# Editing an antibody Fv against RecX

The target is regulatory protein RecX from a Crocinitomicaceae bacterium.

Target sequence: MEWKEKIRHWCARCERSRSETKSKLNSLIASPREADEFLEILEKEGFINEERFMRAFIHDHFKLKNWGPRKLYHALLKKGCESHQIEENLALITPKEVRNALNQTIALRFTLYPDEHKTHRERLIRYLQNRGYTLDNILSALSRL

Starting Fv, with heavy and light chains each numbered sequentially: VH: QVQLVQSGAEVKKPGSSVKVSCKASGGSVSNLIISWVRQAPGQGLEWMGWIIPKFGLTNYAQKFQGRVIITADESSNTAYMELNSLKSEDTAVYYCAKLDSEENSNPYGEPAYYFDIWGQGTMVTVSS VL: DIVLTQTPLSLPVSLGDQASISCRSSQSLGKFLASGNLHWYLQKPGQSPKLLIYKVSKRESGVPDRFSGSGSGTDFTLKISRVEAEDLGVYFCSQGNLEQPFTFGAGTKLELK

Predicted complex (target, then binder):
């Protein structure tokens, strides 16, 4: 019944970012200092782990949704993850995997807008940039069509 | 070897427009990325914008947005920069330059680009 | 926009001297998303700029090995081990990519005396 058991149970349900967990703690207790201290305890005990959170996030959004690396980066930054840790985890995605995800994104887009690469090229490029792919990768993929 | 040859010097009045040409040889303009850079007398270099003719894409520096139009004509193998509503502070040498990059080893960020081949420059003087 | 600050703005030398030119960027270059690198150009009197060093330290074809570039993050240096008459002119540092504005340093004039 203690707030300590509530937060541990909440962390056990899924991977939580450090920032999300801090916000949850602040909703459960009035002391920001005590929340910060317990946040470190949760990390030490393994209830939260920023690396595990980032890997789960990347799996859910890159592998399942084909988000490009730049969209992943900005989303993780918004989750409060440290920039250089984000870079290390995104570097595990190979250039080939990025190309494959982009090609799948283009193929799916063409089920809705056939020939968009010919008729509305700038719109397609903007869409793919918004999905988190670099202009360089997009132009390379489109040159092969 | 790509080469870029620009049109000759121009003298213009304030409020008018100028269109500078940049003819490519040794390669098709459609396979290049052409950028425009200017240099006021005794001053440094200032990027204006680029065009990727293959995709019909342009990008302009915010300072010139709305005044500059960069185009390319595949049949004449020539890129153009048009600057409208000229002011005396637009007096400068205008360069076209080819943008290039090495193979992208960082798939998560844009590769660095540099100006590997420059035209000879076109002096544009704006005076009443 | 990324601001590039060159020092010195004027560098008087004698032929045979070593010369060193600094370029400092307002943001770290070569980071994951800001993956720009620093490049160096030489503009000789009455001529167009010419690519000298690209990606910090790589010499363009035909550039003598007395030119070297170094640096990382925000601090970059161009060195000339023994200045020759053909090296005189204005040196510019530059950075950019297709998604961000291209910017140049103000230039460093390498001149006799």
């Amino acid at each position: 019944m203690e707030w300590k058991e509530k937060i541990r149970h909440w962390c056990a349900r899924c991977e939580r970012s450090r920032s999300e967990t801090k916000s949850k703690l602040n909703s459960l207790i009035a002391s920001p200092r005590e929340a910060d201290e317990f946040l470190e305890i949760l990390e030490k005990e393994g209830f939260i782990n920023e690396e595990r959170f980032m890997r789960a996030f990347i799996h859910d959004h890159f592998k399942l949704k084909n988000w490009g690396p730049r969209k992943l980066y900005h989303a993780l930054l918004k989750k409060g993850c440290e920039s250089h840790q984000i870079e290390e985890n995104l570097a595990l995605i190979t250039p080939k995997e990025v190309r494959n995800a982009l090609n799948q994104t283009i193929a799916l887009r063409f089920t809705l807008y056939p020939d968009e690469h010919k008729t509305h090229r700038e719109r397609l490029i903007r869409y793919l940039q918004n999905r988190g792919y670099t202009l360089d990768n997009i132009l390379s993929a489109l040159s092969r069509l | 070897q790509v080469q870029l040859v620009q049109s000759g010097a121009e003298v213009k009045k304030p409020g008018s427009s100028v269109k500078v040409s940049c003819k490519a040889s040794g390669g098709s303009v459609s396979n290049l990325i052409i950028s425009w850079v200017r240099q006021a007398p005794g001053q440094g270099l200032e990027w204006m914008g680029w065009i990727i003719p293959k995709f019909g894409l342009t990008n302009y520096a915010q300072k010139f947005q709305g005044r500059v139009i960069i185009t390319a004509d595949e049949s004449s193998n020539t890129a153009y920069m048009e600057l409208n509503s000229l002011k005396s502070e637009d007096t400068a040498v205008y360069y076209c330059a080819k943008l290039d990059s090495e193979e992208n080893s960082n798939p998560y960020g844009e590769p660095a680009y540099y100006f590997d081949i420059w035209g000879q420059g076109t002096m544009v003087t704006v005076s009443s | 926009d990324i601001v590039l600050t060159q020092t010195p703005l004027s560098l008087p030398v004698s032929l045979g001297d070593q010369a060193s030119i600094s370029c400092r960027s307002s943001q770290s270059l070569g980071k994951f998303l800001a993956s720009g690198n620093l490049h160096w150009y030489l503009q000789k009197p009455g001529q167009s700029p010419k690519l000298l060093i690209y990606k910090v330290s790589k010499r363009e074809s035909g550039v003598p090995d007395r030119f070297s570039g170094s640096g990382s993050g925000t601090d970059f240096t161009l060195k000339i081990s023994r200045v020759e008459a053909e090296d005189l002119g204005v040196y510019f540092c530059s950075q950019g990519n297709l998604e961000q504005p291209f910017t140049f340093g103000a230039g460093t004039k390498l001149e006799l005396k």

Nothing here has been measured in a lab: every structure and every outcome is a computed prediction.

## Heavy leucine 57 to tyrosine, asparagine 104 to lysine and glycine 109 to alanine

Heavy Leu57, in CDR-H2, rests on the target's Ile125. In CDR-H3, heavy Asn104 grazes the target's Asp136, and heavy Gly109 grazes its Arg70 and Thr134.

This mutant's predicted grip is far looser than that of the starting design, which remains the incumbent. No reliable pose emerges, so there are no new contacts to read. Tyrosine may crowd the helix carrying the target's Ile125, or alanine may restrict the loop, but the three edits cannot be separated.

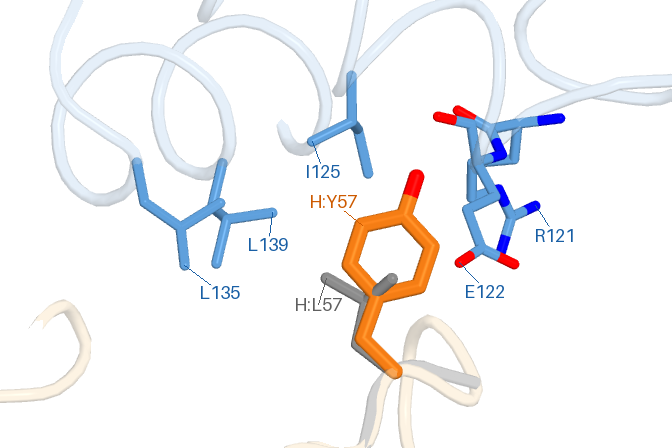
Heavy leucine 57 to tyrosine, laid onto the starting pose near the target's Glu122, Ile125 and Leu135, with the old side chain gray, the new one orange and target residues blue. These views use one predicted model apiece and draw its polar contacts as dashes; the discussion ignores those that don't recur across predictions.

## Heavy tyrosine 108 to methionine

Heavy Tyr108, in CDR-H3, lies against the target's Pro69, Leu90, Ala91 and Ile93, and hydrogen-bonds to the backbone of Leu90 and Ile93.

The mutant is predicted to bind about as well as the incumbent, and the edit is not kept. Methionine holds on to the target's Leu90 and Ile93 but gives up the other contacts, hydrogen bonds included. I infer that a long hydrophobic side chain can do the essential work on this patch.

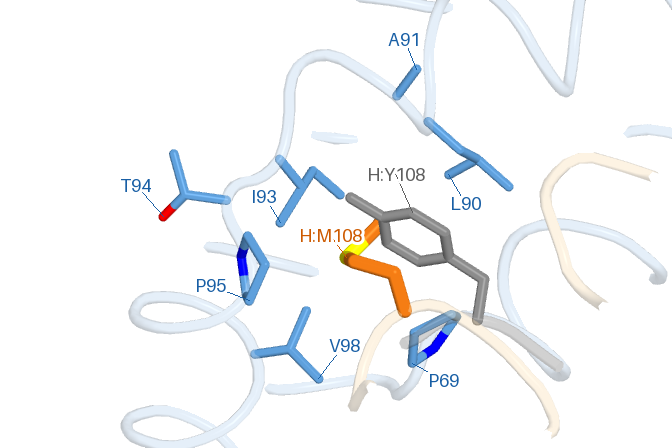
Heavy tyrosine 108 to methionine, with the target's Pro69, Leu90, Ala91 and Ile93.

## Heavy lysine 54 to proline and glutamate 110 to aspartate

Heavy Lys54, in CDR-H2, makes a backbone hydrogen bond to the target's Arg121. Heavy Glu110, in CDR-H3, sits against the target's Thr134 and Leu135 and hydrogen-bonds to the backbone of Leu135 and Asp136.

With both engineered in, the target is expected to find the Fv a much looser partner, so the incumbent stands. The complex has no dependable pose. Proline could distort CDR-H2, while aspartate keeps the charge but shortens the reach; either might be responsible.

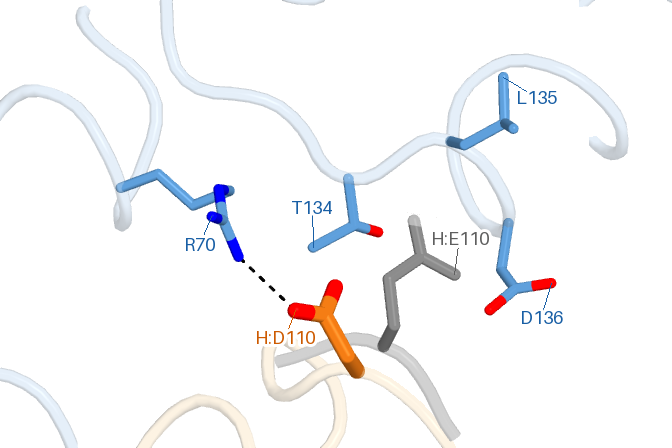
Heavy glutamate 110 to aspartate, with the target's Arg70, Thr134, Leu135 and Asp136.

## Light leucine 98 to tryptophan

Light Leu98, in CDR-L3, touches the target's Leu135.

With tryptophan here, the Fv appears in the prediction to bind far less tightly, and the edit is dropped. No convincing pose remains. The indole is probably too bulky for this spot, and might displace neighboring light Glu99, which forms a salt bridge with the target's Arg70.

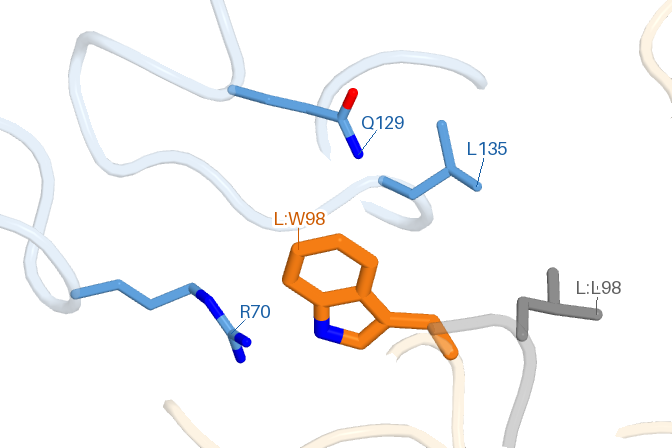
Light leucine 98 to tryptophan, laid onto the starting pose beside the target's Arg70, Gln129 and Leu135.

## Heavy tyrosine 108 to asparagine and tyrosine 113 to leucine

Heavy Tyr108 covers the patch around the target's Leu90 and Ile93, whereas heavy Tyr113, further along CDR-H3, only brushes the target's Asp136.

By the calculation, this pair compromises binding severely, and the incumbent stays. The mutant cannot be placed with confidence. I suspect the short, polar asparagine fails to cover a surface that methionine could, although the leucine may share the blame.

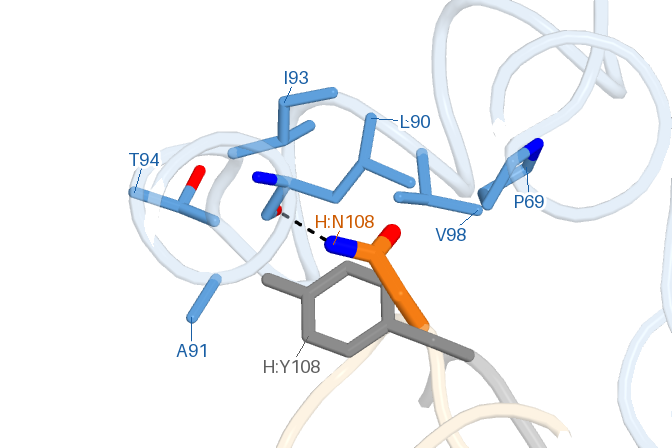
Heavy tyrosine 108 to asparagine, with the target's Pro69, Leu90, Ala91 and Ile93.

## Heavy glutamate 110 to glutamine

Heavy Glu110 hydrogen-bonds to the backbone of the target's Leu135 and Asp136, which puts its negative charge near that of Asp136.

With glutamine, the predicted affinity rises, and this mutant becomes the incumbent. Heavy Gln110 itself only skims the target's Arg70 and Thr134 in this pose. The gains lie elsewhere: heavy Tyr113 now rests on and hydrogen-bonds to the target's Asp136, and heavy Tyr108 reaches its Val98. Removing a charge without shortening the side chain plausibly relieves repulsion and lets the loop settle.

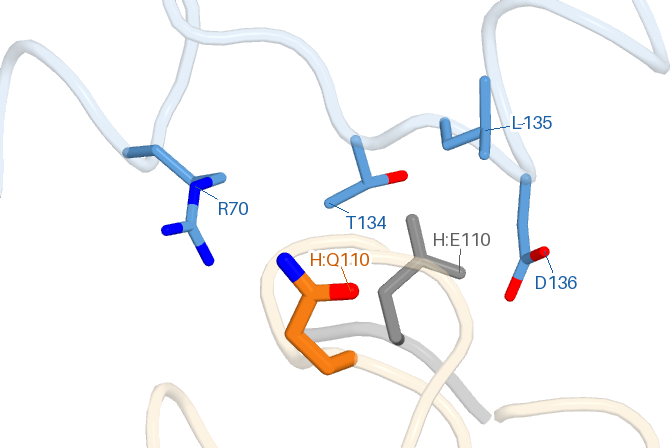
Heavy glutamate 110 to glutamine, with the target's Arg70, Thr134, Leu135 and Asp136.

## Light leucine 33 to phenylalanine

In the incumbent, light Leu33 of CDR-L1 leans on the target's Arg70.

The mutant's modelled grip is no tighter or looser than before, so leucine stays. Phenylalanine touches the target's Arg70 and Tyr73, but neighboring light Phe32 loses its own contact with Tyr73. One ring seems simply to take over from another.

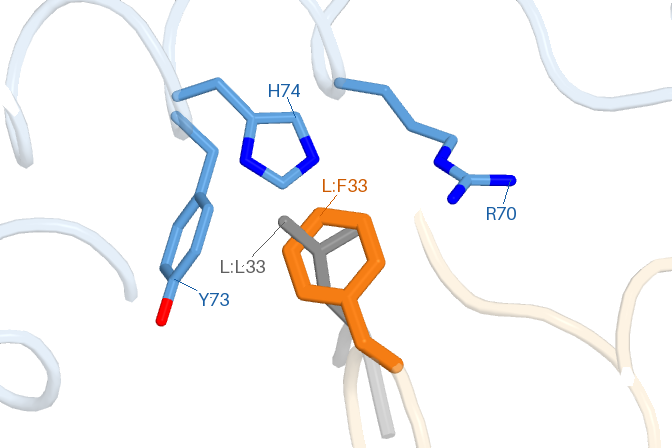
Light leucine 33 to phenylalanine, with the target's Arg70, Tyr73 and His74.

## Heavy phenylalanine 55 to isoleucine, tyrosine 108 to phenylalanine and tyrosine 113 to histidine

Heavy Phe55, in CDR-H2, nestles against the target's Arg121, Leu139 and Ser143, with a backbone hydrogen bond to Arg121. Heavy Tyr108 occupies the Leu90 patch of the target, and heavy Tyr113 hydrogen-bonds to its Asp136.

This mutant is predicted to bind far less avidly than the incumbent and is set aside. It yields no trustworthy pose. Since methionine managed without a hydroxyl at heavy 108, I lean toward the loss of the ring at heavy 55 as a cause, but nothing isolates it.

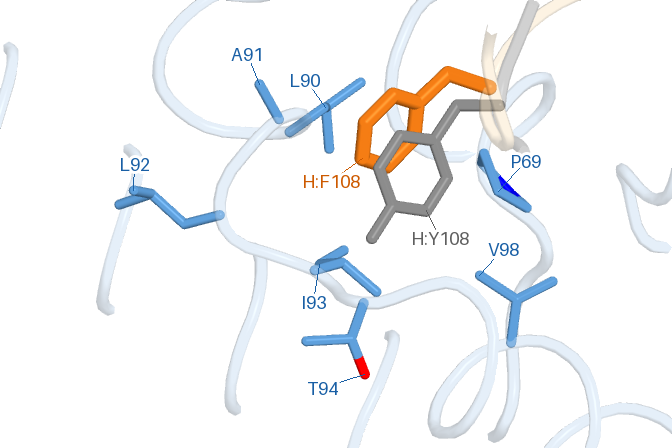
Heavy tyrosine 108 to phenylalanine, with the target's Pro69, Leu90, Ile93 and Val98.

## Heavy glycine 109 to lysine and light leucine 38 to valine

Heavy Gly109 makes a glancing contact with the target's Thr134. Light Leu38, in CDR-L1, has no persistent contact with the target.

With these edits built in, the target is expected to find the Fv a tighter partner, and both pass into the new incumbent. Lysine still only grazes the target's Thr134, and valine makes no lasting contact. Heavy Lys54 regains its backbone hydrogen bond to the target's Arg121, and heavy Phe55 adds its Leu142. Meanwhile heavy Leu57 leaves the target's Ile125, light Phe32 leaves its Glu87, and heavy Tyr108 loses the hydrogen bond to its Leu90. These exchanges do not explain the gain, which may come indirectly from loop shape.

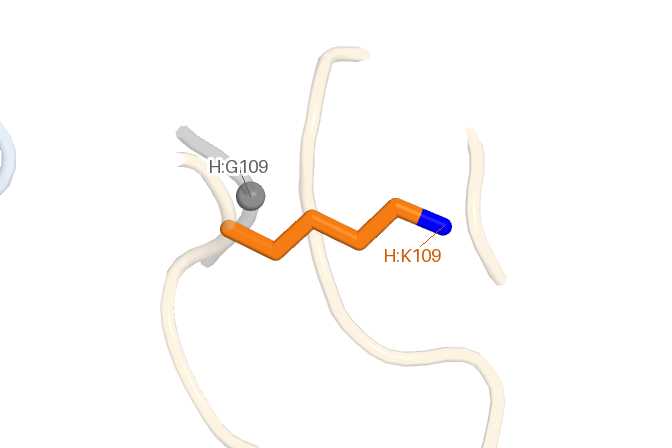
Heavy glycine 109 to lysine, with no target residue near enough to be drawn.

## Heavy leucine 57 to phenylalanine and proline 107 to leucine

Heavy Leu57 now lies against the target's Glu122 and Leu135. Heavy Pro107, in CDR-H3, touches the target's Pro95 and makes a backbone hydrogen bond to its Asn137.

With this pair, the modelled Fv appears to bind less tightly, and neither edit is kept. Yet both residues keep their contacts and add more: phenylalanine reaches the target's Ile125 and Arg126, and leucine its Val98 and Arg99. A wider footprint need not be a better fit. Losing the proline may loosen CDR-H3, or the larger ring may shift CDR-H2, where heavy Phe55 trades the target's Ser143 for Ile125.

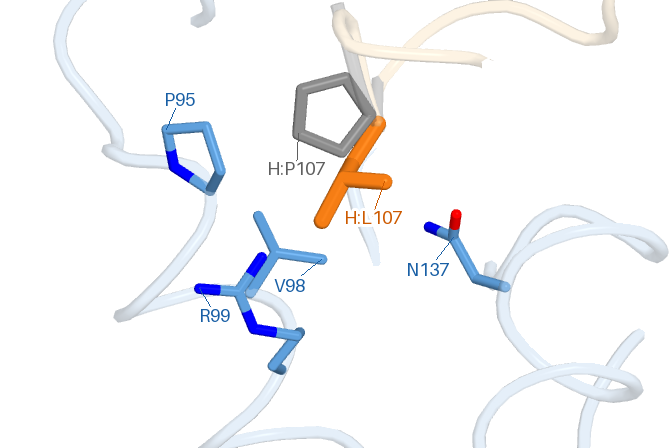
Heavy proline 107 to leucine, with the target's Pro95, Val98, Arg99 and Asn137.

## Heavy leucine 57 to glutamate, heavy glutamine 110 to arginine and light leucine 33 to phenylalanine

Heavy Leu57 touches the target's Glu122 and Leu135. Heavy Gln110 by now hydrogen-bonds to the backbone of the target's Leu135 and Asp136, and to the Asp136 side chain. Light Leu33 spans the target's Pro69, Arg70, Tyr73, Glu87 and Leu90, with a backbone hydrogen bond to Arg70.

In the calculation, the combination compromises binding, leaving the incumbent in place. Glutamate gains a salt bridge to the target's Arg126, and phenylalanine keeps only its Pro69, Arg70 and Tyr73. Arginine forfeits the glutamine's hydrogen bonds and brings positive charge close to the target's Arg70. That repulsion is a likely cost, though it is not tested alone.

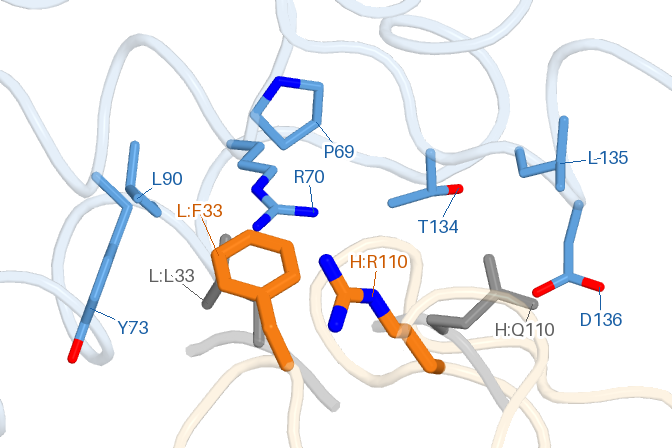
Light leucine 33 to phenylalanine and heavy glutamine 110 to arginine, with the target's Arg70, Tyr73, Leu135 and Asp136.

## Heavy tyrosine 113 to serine

Heavy Tyr113 rests on the target's Asp136 and hydrogen-bonds to it.

With serine, the predicted affinity stays about where it was, and the incumbent is retained. Serine makes no lasting target contact, and heavy Gln110 loses its bond to the side chain of the target's Asp136, while heavy Trp50 picks up the target's Leu135. The tyrosine's contact therefore looks dispensable in this background.

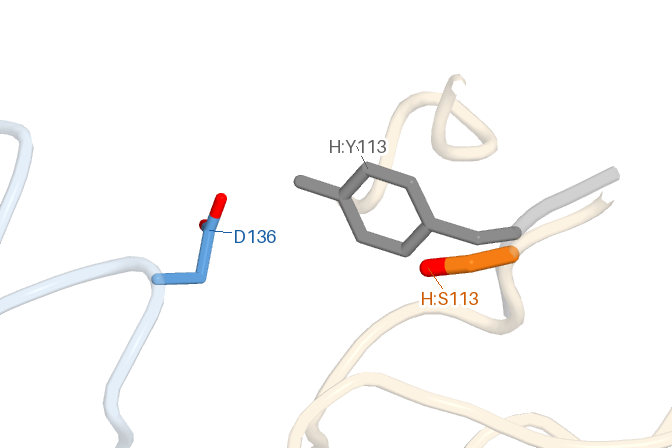
Heavy tyrosine 113 to serine, with the target's Asp136.

## Heavy proline 111 to tyrosine

Heavy Pro111, in CDR-H3, sits against the target's Asp136.

The mutant's computed grip is essentially unchanged, so proline stays. Tyrosine keeps that contact and adds a backbone hydrogen bond to the target's Asp136, and light Phe32 gains the target's Glu87 and Leu90. However, heavy Gln110 loses two of its hydrogen bonds, so gains and losses probably cancel.

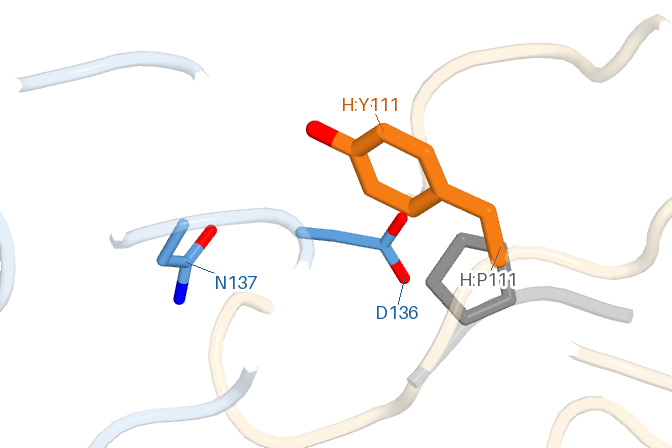
Heavy proline 111 to tyrosine, with the target's Asp136 and Asn137.

## Heavy asparagine 106 to leucine, light lysine 31 to glycine and light leucine 33 to tyrosine

Neither heavy Asn106, in CDR-H3, nor light Lys31, in CDR-L1, holds a contact with the target. Light Leu33 lies across the target's Pro69, Arg70, Tyr73, Glu87 and Leu90.

This mutant is predicted to bind more avidly than the incumbent and replaces it. Heavy Leu106 meets the target's Ala91, while light Gly31 remains out of contact. Light Tyr33 lies against the target's Arg70 and His74 and hydrogen-bonds to His74, which the phenylalanine side chain could not do. CDR-H3 also shifts: heavy Pro107 moves from the target's Pro95 to Pro69, and heavy Tyr108 gains its Glu87 and a backbone hydrogen bond to its Arg70. CDR-H2 gives up a little, including the bond from heavy Lys54 to the target's Arg121. The hydroxyl and the added hydrophobic contact may both help, but no single edit can claim the gain.

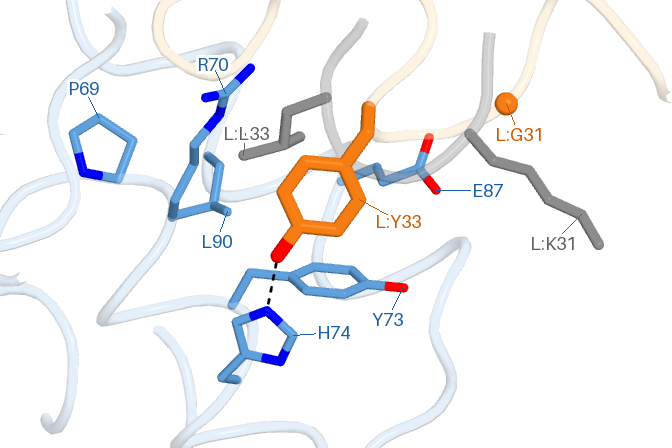
Light leucine 33 to tyrosine and lysine 31 to glycine, with the target's Arg70, Tyr73, His74 and Glu87.

## The final design

That mutant is the best overall, with a confidently modelled interface and far stronger predicted binding than the start. It carries heavy Leu106, Lys109 and Gln110, and light Gly31, Tyr33 and Val38.

Final sequence: VH: QVQLVQSGAEVKKPGSSVKVSCKASGGSVSNLIISWVRQAPGQGLEWMGWIIPKFGLTNYAQKFQGRVIITADESSNTAYMELNSLKSEDTAVYYCAKLDSEENSLPYKQPAYYFDIWGQGTMVTVSS VL: DIVLTQTPLSLPVSLGDQASISCRSSQSLGGFYASGNVHWYLQKPGQSPKLLIYKVSKRESGVPDRFSGSGSGTDFTLKISRVEAEDLGVYFCSQGNLEQPFTFGAGTKLELK

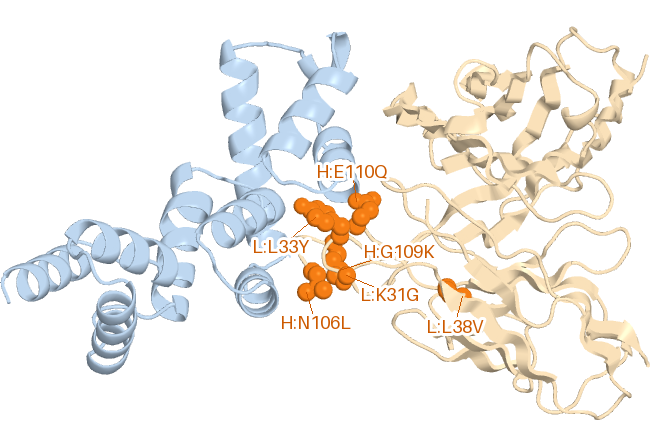
The whole final complex, with the target pale blue, the Fv pale orange and side chains that differ from the start as orange spheres.

## What RecX wants from a binder

The predictions favor a long, neutral, polar side chain at heavy 110, beside the target's Leu135 and Asp136. Glutamine is the only edit that improves predicted binding on its own, and mutants carrying aspartate or arginine there fare worse, albeit with other edits.

They also favor hydrophobic cover on two patches. Heavy 108 serves the one around the target's Leu90 with tyrosine or, in the starting background, methionine, and heavy Leu106 extends it to the target's Ala91. Heavy Phe55 covers the target's Arg121, Leu139 and Leu142, with heavy Leu57 alongside on its Ile125.

Around the target's Arg70, the favored design keeps the salt bridge from light Glu99, which is never varied, and uses light Phe32 and Tyr33, the latter offering a hydroxyl to the target's His74. Heavy Lys109 and light Gly31 and Val38 accompany gains without a clear contact role, while heavy 111 and 113 each tolerate a very different side chain.

The clearest thing to avoid is tryptophan at light 98. On the weaker evidence of combined edits, the predictions also discourage asparagine at heavy 108, proline at heavy 54, aromatic or acidic residues at heavy 57, and giving up heavy Phe55 or Pro107.